Q: The target is a HIT family protein from Erysipelotrichaceae.

Target sequence: MDCIFCEIANGNIPGKTIYENDEVRVILDINPVSYGHALVLPKTHCDSLLECSEKTRNAVFEAAQKVGRHMEDVLGCDGINVLTNIREGAGQTVNHFHVHLIPRYTKKQKPDQLILEFGENDPMDLDQIASELIIKD

Starting minibinder: SKRYRLVLFLPIPGSSSEDEYEEFSLEFYEDNLNDLRYFLRLMYMNYGKEFKSKEEYAEYVRKALKEQLEDMDDEVIEELVEELLQ

Co-folded model of the target and the binder:
């Protein structure tokens, strides 16, 4: 109702589905960056990876694994980027947890326009950063 | 933030009848139009062949937005329509 990916995942709005089970629907991205670019959508809503239940994240990544193996067999891709964006600052535009599967074609045998840019920083104090981020369970 | 609801009536693919339409609705907030952008592109992908052109679809969308979303700025509507035409 309030989420386009919920409507698609649950079959209320059609998408180009390539795999479905009780927990997830995998569709082709409507603005693909490579041949076969797909989205793994849980049918149960959560805003991002950080909010999803163990059950949901397990179902999503199990489907991602299955579909990714299928992509290698069928498309002959040379690799697959698996990514999920958390929050607008990282590029999340629809607030429904989803995982991109982006097949890569290093010899340009199929379309591949994904560009990952990593800038350079001055050296960071890794001892200090680790002390701030260490998780103490 | 103000919540909008948009309803589109789209011709059923492969139907020869002018009276056969499917209804889709989306609710979204005025300060986050990303679901709307996705919805409009998806509807064109699914139903766009039933329009004479992408421009005809975009005009339908413009009219629907103006008629149903009373307080939405015309500038925002035109931006959404321009994005569809790209």
């Amino acid at each position: 109702m309030d989420c386009i990916f919920c409507e698609i995942a649950n079959g209320n709005i059609p998408g180009k589905t390539i795999y479905e089970n009780d927990e997830v629907r995998v569709i082709l991205d409507i603005n693909p960056v490579s041949y076969g670019h797909a989205l793994v959508l849980p049918k149960t809503h959560c805003d991002s990876l950080l909010e999803c239940s163990e059950k949901t994240r397990n179902a999503v990544f199990e489907a991602a694994q299955k579909v990714g193996r299928h992509m290698e067999d069928v498309l002959g891709c040379d690799g697959i980027n698996v990514l999920t964006n958390i929050r607008e600052g990282a590029g999340q535009t629809v607030n429904h947890f989803h995982v991109h599967l982006i097949p890569r074609y290093t010899k340009k045998q199929k379309p591949d326009q994904l560009i990952l840019e990593f800038g350079e920083n001055d050296p960071m104090d890794l001892d200090q950063i680790a002390s701030e981020l260490i998780i103490k369970d | 933030s103000k919540r909008y609801r948009l309803v589109l009536f789209l011709p059923i693919p492969g139907s020869s009848s002018e009276d056969e339409y499917e209804e889709f609705s989306l609710e979204f907030y005025e300060d986050n139009l990303n679901d709307l952008r996705y919805f409009l592109r998806l509807m064109y992908m699914n139903y766009g062949k039933e329009f004479k052109s992408k421009e005809e679809y975009a005009e339908y969308v413009r009219k629907a937005l103006k008629e149903q979303l009373e307080d939405m700025d015309d500038e925002v509507i035109e931006e959404l329509v321009e994005e569809l035409l790209q």

A: All structures and outcomes here are computed, with each change judged from a predicted interface rather than a measurement.

Q: The starting design is the first reference. Its Phe24, on the second strand, rests against the target's Ile13 and Pro14. What does Phe24→Asn do?

A: It is expected to reduce affinity. Asn24 makes no lasting contact, probably because a short polar side chain cannot cover this nonpolar patch.

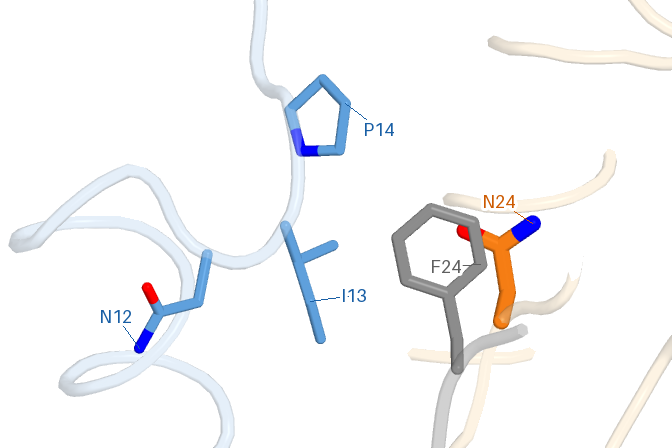
Phe24→Asn beside Asn12, Ile13 and Pro14, with the old side chain gray, the new one orange and target residues blue. The close-ups each come from a single predicted structure, whose polar contacts are dashed; the text counts only contacts that most of the models share.

Q: And a larger ring against the same patch, Phe24→Trp?

A: Predicted affinity falls here too. Trp24 keeps both contacts and reaches the target's Asn12, but the binder's Asn46 stops packing on Pro14. The extra bulk may disturb the fit nearby.

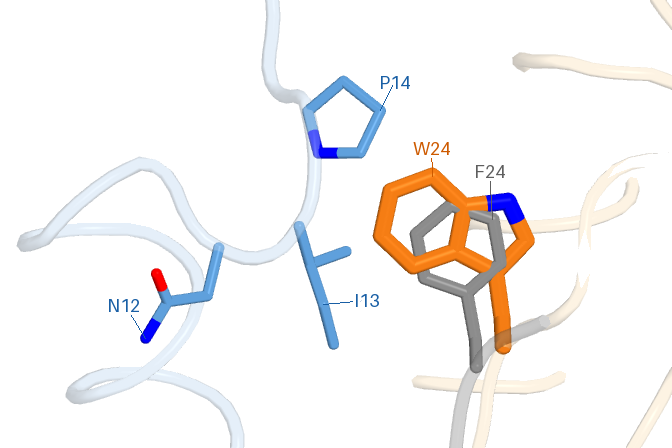
Phe24→Trp with the target's Asn12, Ile13 and Pro14.

Q: The binder's Arg3, on the first strand, forms a salt bridge with the target's Asp2. What about Arg3→Lys?

A: Affinity is expected to stay about the same. Lys3 keeps the bridge and packs against Asp2, so either positive side chain seems to serve.

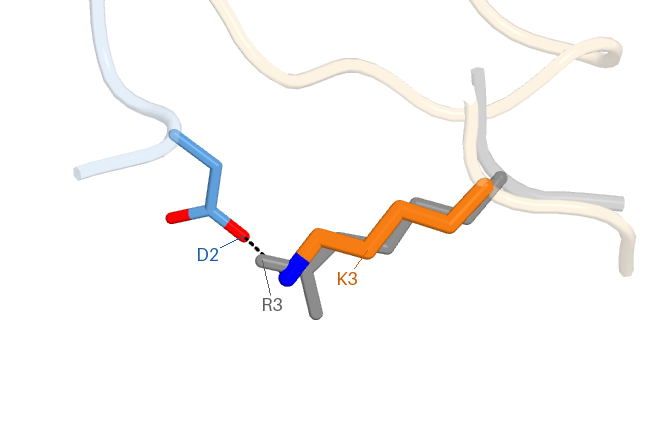
Arg3→Lys with the target's Asp2.

Q: In the binder's first helix, Asn34 lies against the target's Thr93 and hydrogen-bonds to its backbone. How does Asn34→Lys fare?

A: It is expected to reduce affinity sharply. Lys34 still touches Thr93 and gains a salt bridge to the target's Glu88, which apparently cannot make up for the lost backbone bond.

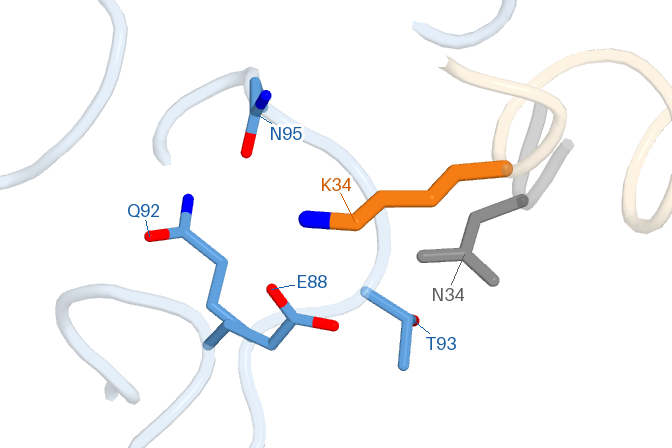
Asn34→Lys with the target's Glu88, Gln92, Thr93 and Asn95.

Q: Leu26, on the binder's second strand, touches the target's Ile4. What happens with Leu26→Met?

A: Little difference in affinity is predicted. Met26 keeps Ile4 and adds the target's Asp2, suggesting that a similar nonpolar side chain does the same job.

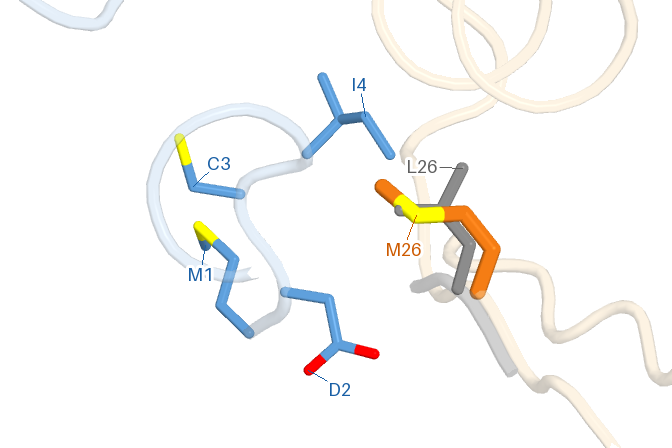
Leu26→Met with the target's Met1, Asp2, Cys3 and Ile4.

Q: The binder's loop residue Asn32 only grazes the target's Asn95, while Asn34 bonds to Thr93. What about Asn32→Tyr with Asn34→Tyr?

A: The pair leaves expected affinity roughly unchanged. Tyr34 touches Thr93 and hydrogen-bonds to the target's Glu88, while Tyr32 bonds to Asn95 and the Thr93 backbone. Taking over that backbone bond may be why this variant holds up where Lys34 does not.

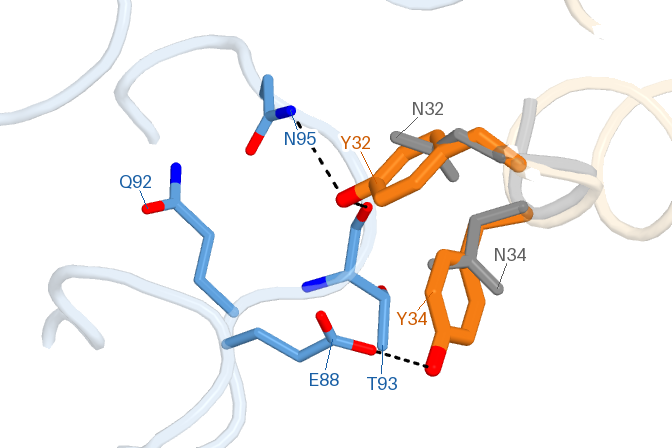
Asn32→Tyr and Asn34→Tyr with the target's Glu88, Gln92, Thr93 and Asn95.

Q: The binder's Glu27 makes a backbone-to-backbone bond with the target's Met1 but sits near the like-charged Asp2. Its helix residue Asn46 packs on Pro14 and bonds to that residue's backbone. What do Glu27→Tyr and Asn46→Phe do?

A: Together they are expected to enhance affinity, and this variant becomes the reference. Tyr27 lies against Asp2, Phe46 spans the target's Pro14, Gly15 and Lys16, and the binder's Met43 now meets Pro14. Relief of charge repulsion, broader packing or both could outweigh the lost hydrogen bonds.

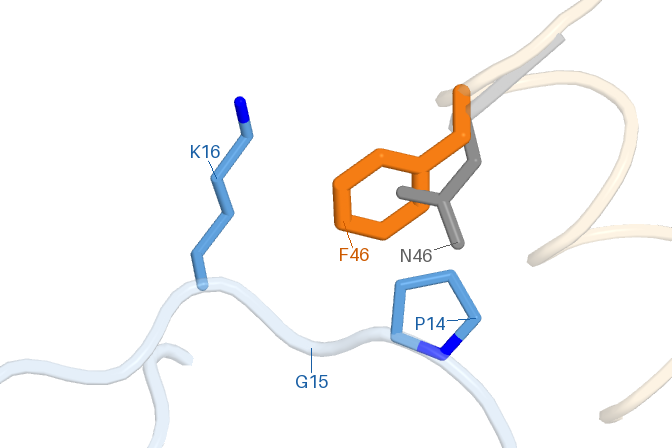
Asn46→Phe with the target's Pro14, Gly15 and Lys16.

Q: On the same helix, Phe39 contacts the target's Ile4 and Ile13, and Met43 contacts Pro14. What about Phe39→Leu with Met43→Lys?

A: A large loss of affinity is expected, and the binder's placement becomes uncertain. Shrinking one nonpolar side chain and charging another may weaken the hydrophobic face, though their effects cannot be separated.

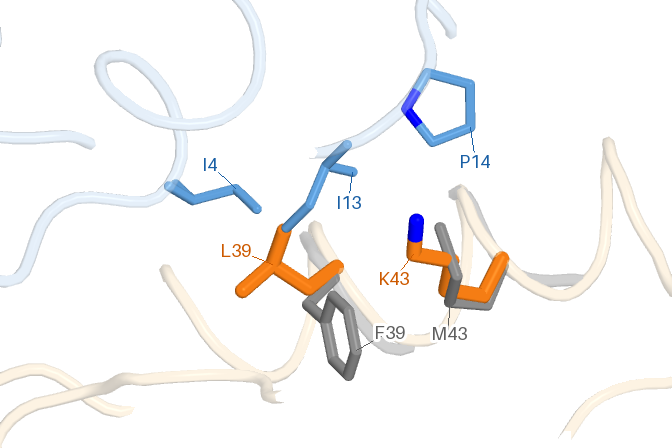
Phe39→Leu and Met43→Lys, overlaid on the reference pose, with the target's Ile4, Ile13 and Pro14.

Q: The binder's Asp35 touches the target's Ile4 and bonds to its backbone, while Leu42 sits against Ile8 and Ile30. How do Asp35→Glu and Leu42→Tyr fare?

A: They are expected to reduce affinity greatly. Glu35 keeps the Ile4 contacts, and Tyr42 touches more of the target and bonds to the Pro14 backbone. However, the binder's Phe24 loses Pro14, Leu26 loses Ile4 and Asn34 loses its Thr93 bond. The larger side chains may push the binder out of position.

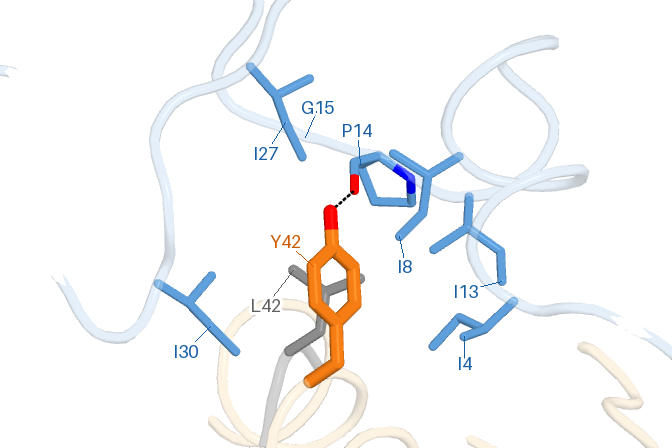
Leu42→Tyr with target residues including Ile4, Ile8, Ile13, Pro14 and Ile30.

Q: The binder's Tyr38 nestles against the target's Phe5, Ile8 and Ile30, with Phe39 on Ile4 and Ile13. What of Tyr38→Phe plus Phe39→Val?

A: Predicted affinity drops steeply, with no reliable binding arrangement. Valine may leave a gap where the ring was, but the missing hydroxyl at 38 could also matter.

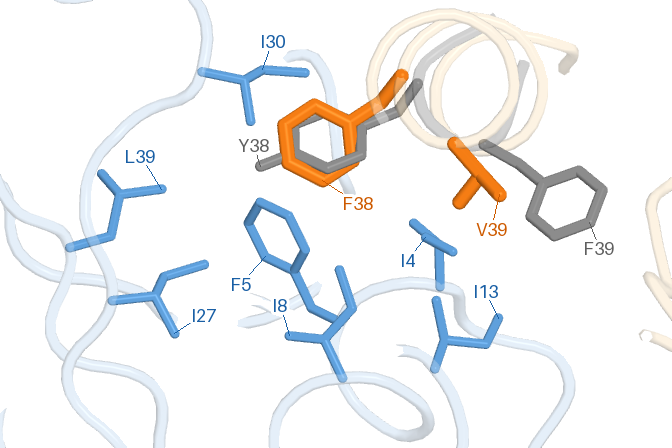
Tyr38→Phe and Phe39→Val, overlaid on the reference pose, with target residues including Ile4, Phe5, Ile8, Ile13 and Ile30.

Q: The binder's helix residue Tyr47 only brushes the target's Pro14. What does Tyr47→Ser do?

A: It is expected to reduce affinity. Ser47 has no stable target contact, and the binder's Phe24 loses Ile13. Tyr47 may help by holding other binder residues in place.

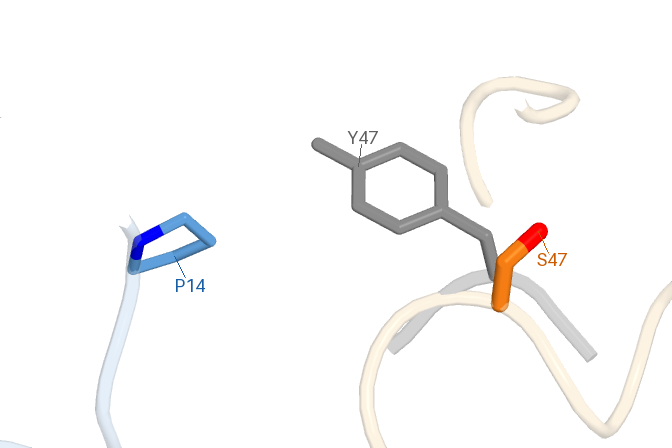
Tyr47→Ser with the target's Pro14.

Q: In the current reference, Phe24 still covers the target's Ile13 and Pro14. What does Phe24→Asn do in this setting?

A: This time the expected loss of affinity is large. Asn24 scarcely reaches Pro14, so the ring seems to remain important with Tyr27 and Phe46 present.

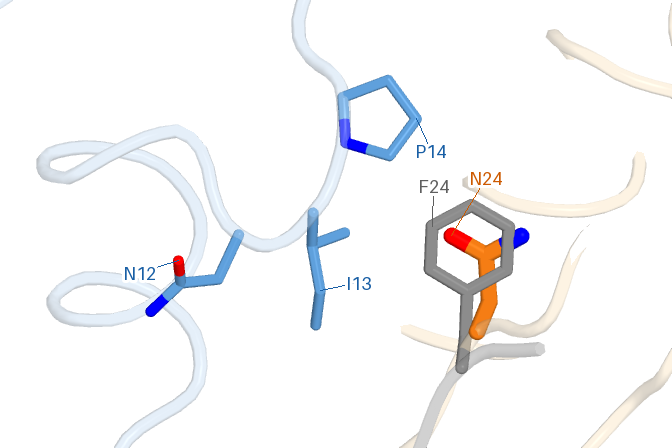
Phe24→Asn with the target's Asn12, Ile13 and Pro14.

Q: What about Phe24→Ala with Phe46→Asn, changing the rings that cover the target's stretch from Ile13 to Lys16?

A: Affinity is expected to fall a long way. Ala24 loses steady contact, Asn46 only bonds to the Pro14 backbone, and the binder's Met43 leaves Pro14. The target loop is probably too poorly covered, though neither change can be singled out.

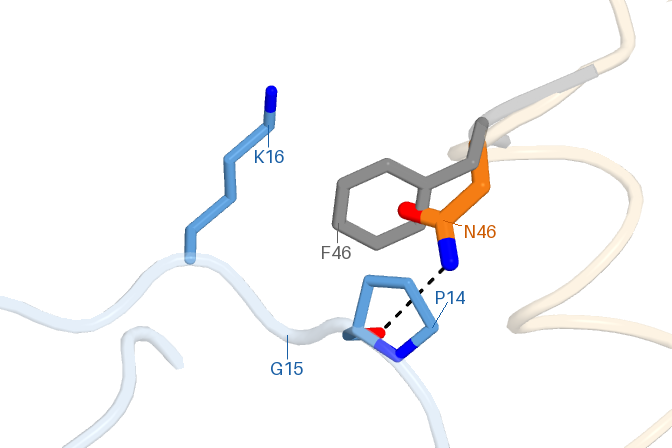
Phe46→Asn with the target's Pro14, Gly15 and Lys16.

Q: With the binder's Arg3 bridging to the target's Asp2 and Phe24 on Ile13 and Pro14, how does Arg3→Glu plus Phe24→Val fare?

A: This pair is expected to reduce affinity substantially. Glu3 puts a negative charge beside Asp2, the binder's Tyr27 loses that residue, and Val24 hardly reaches Ile13. Repulsion and lost packing may both contribute.

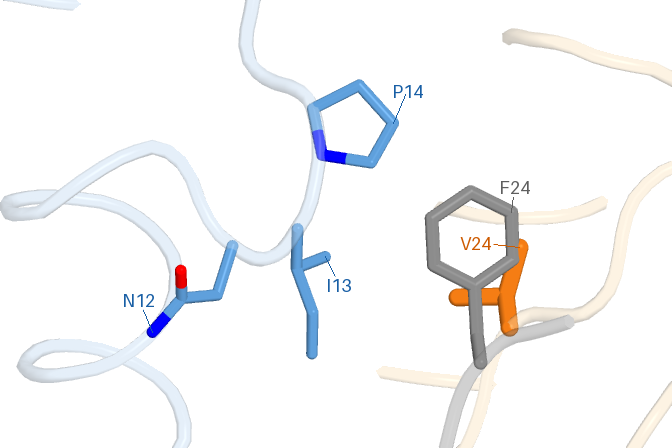
Phe24→Val with the target's Asn12, Ile13 and Pro14.

Q: The binder's Asn34 bonds to the target's Thr93, and Tyr38 meets Phe5, Ile8 and Ile30. What about Asn34→Phe with Tyr38→Phe?

A: Much weaker binding is predicted, and the binder has no dependable position. Both changes remove hydrogen-bonding groups, and losing the Thr93 bond is one plausible cause.

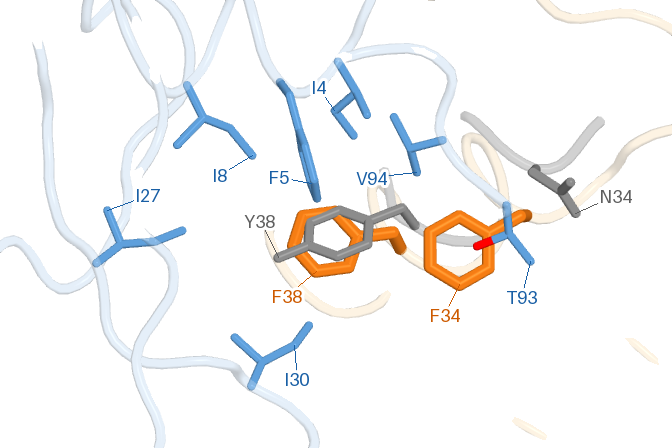
Asn34→Phe and Tyr38→Phe with target residues including Phe5, Ile8, Ile30 and Thr93.

Q: Met45, on the binder's first helix, leans on the target's Ile30. What does Met45→Phe do?

A: It is expected to enhance affinity and is carried into the reference. Phe45 keeps Ile30 and reaches the target's Lys16, perhaps because a rigid ring offers a broader packing surface.

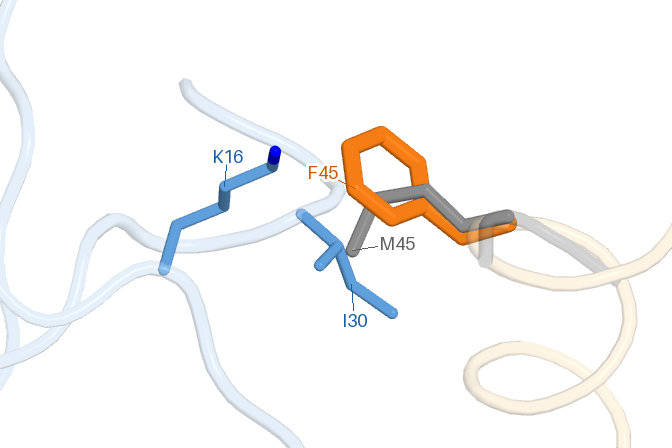
Met45→Phe with the target's Lys16 and Ile30.

Q: The binder's strand residue Tyr29 packs against and hydrogen-bonds to the target's Asp2, while Phe39 touches Ile4 and Ile13. What about Tyr29→His with Phe39→Val?

A: Expected affinity falls sharply, and the docking becomes uncertain. Every variant that shrinks Phe39 behaves this way, which points to that ring, but each also carries a second change.

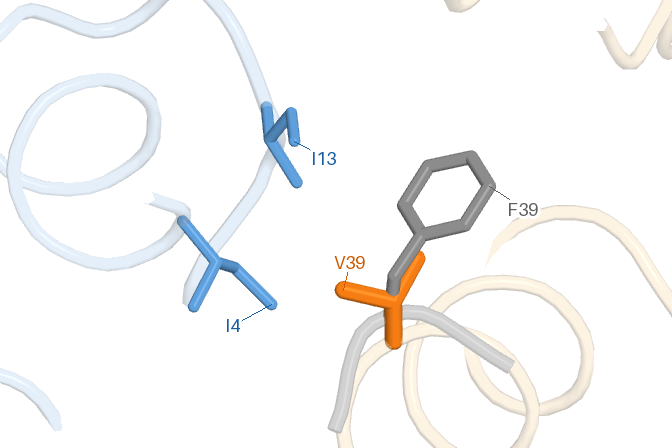
Phe39→Val with the target's Ile4 and Ile13.

Q: What does Asp35→Asn do, where the binder touches the target's Ile4 and bonds to its backbone?

A: It is expected to reduce affinity. Asn35 still touches Ile4, but its hydrogen bond moves to the backbone of the target's Asp2. Ile4 lies in a helix near the start of the chain, where a charged carboxylate may suit a backbone NH better than a neutral amide does.

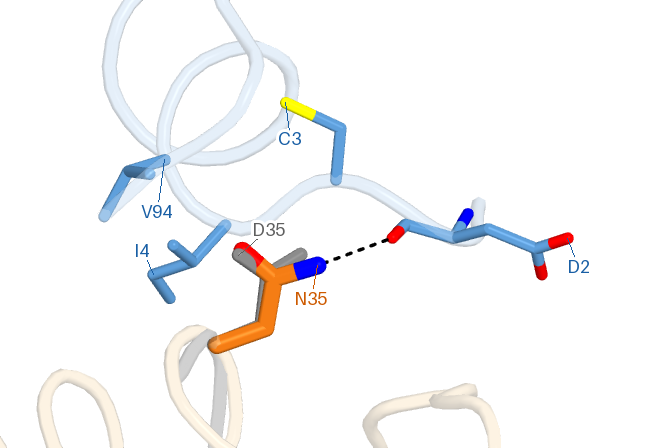
Asp35→Asn with the target's Asp2, Cys3, Ile4 and Val94.

Q: The binder's Leu42 packs against the target's Ile8 and Ile30. How does Leu42→Asn fare?

A: The change is expected to enhance affinity, making this the new reference. Asn42 gives up that packing and hydrogen-bonds to the target's Pro14 backbone, while the binder's Phe45 loses Lys16. Tyr42 makes such a bond too, in a pair that fares poorly, so the benefit may depend on making it with a compact side chain.

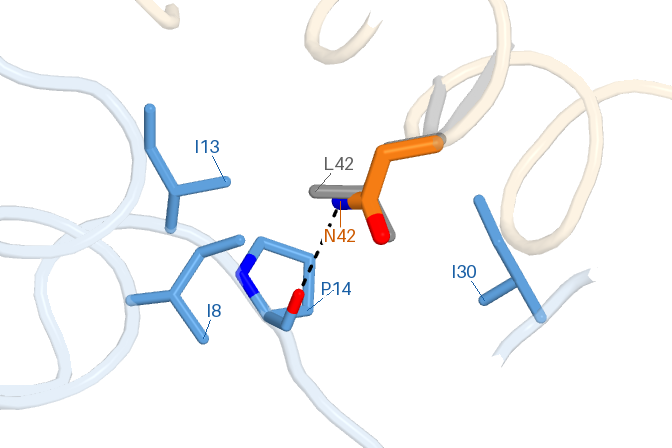
Leu42→Asn with the target's Ile8, Ile13, Pro14 and Ile30.

Q: Which design comes out best overall?

A: The one carrying Glu27→Tyr, Leu42→Asn, Met45→Phe and Asn46→Phe. Its interface is confidently modelled, and its expected affinity is far above that of the starting design.

Best sequence: SKRYRLVLFLPIPGSSSEDEYEEFSLYFYEDNLNDLRYFLRNMYFFYGKEFKSKEEYAEYVRKALKEQLEDMDDEVIEELVEELLQ

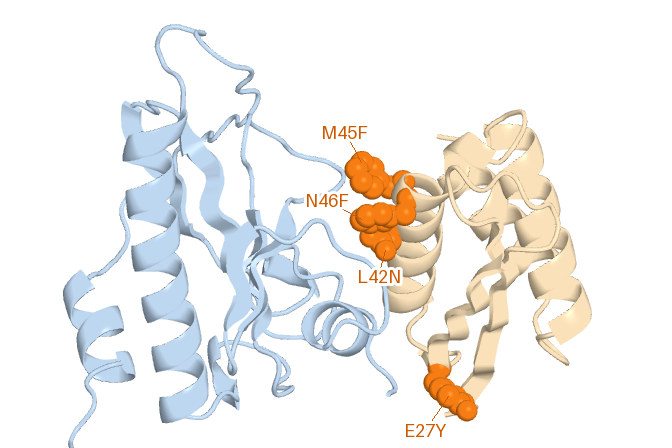
The final complex, with the target pale blue, the binder pale orange and side chains that differ from the start as orange spheres.

Q: What does this target want from a binder?

A: The predictions favor aromatic side chains over its nonpolar surface. The binder's Phe24 covers the target's Ile13 and Pro14, Tyr38 meets Ile4, Phe5, Ile8, Ile30 and Val94, Phe39 meets Ile4 and Ile13, Phe45 meets Ile30, and Phe46 spans Pro14 to Lys16. Met43 and either Leu or Met at 26 add packing, and Tyr47 seems to give support. The evidence for 38, 39, 43 and 46 comes only from paired changes.

They also favor hydrogen bonds to the target's backbone: from Asn34 to Thr93, Asp35 to Ile4 and Asn42 to Pro14. Around the target's Asp2, they favor Arg or Lys at binder position 3, alongside Tyr27 and Tyr29.

The changes to avoid are Asn or Trp at 24, Lys at 34, Asn at 35 and Ser at 47. Paired changes also caution against shrinking Phe39, putting Phe at 38, enlarging 35 and 42 together, and placing a negative charge beside the target's Asp2.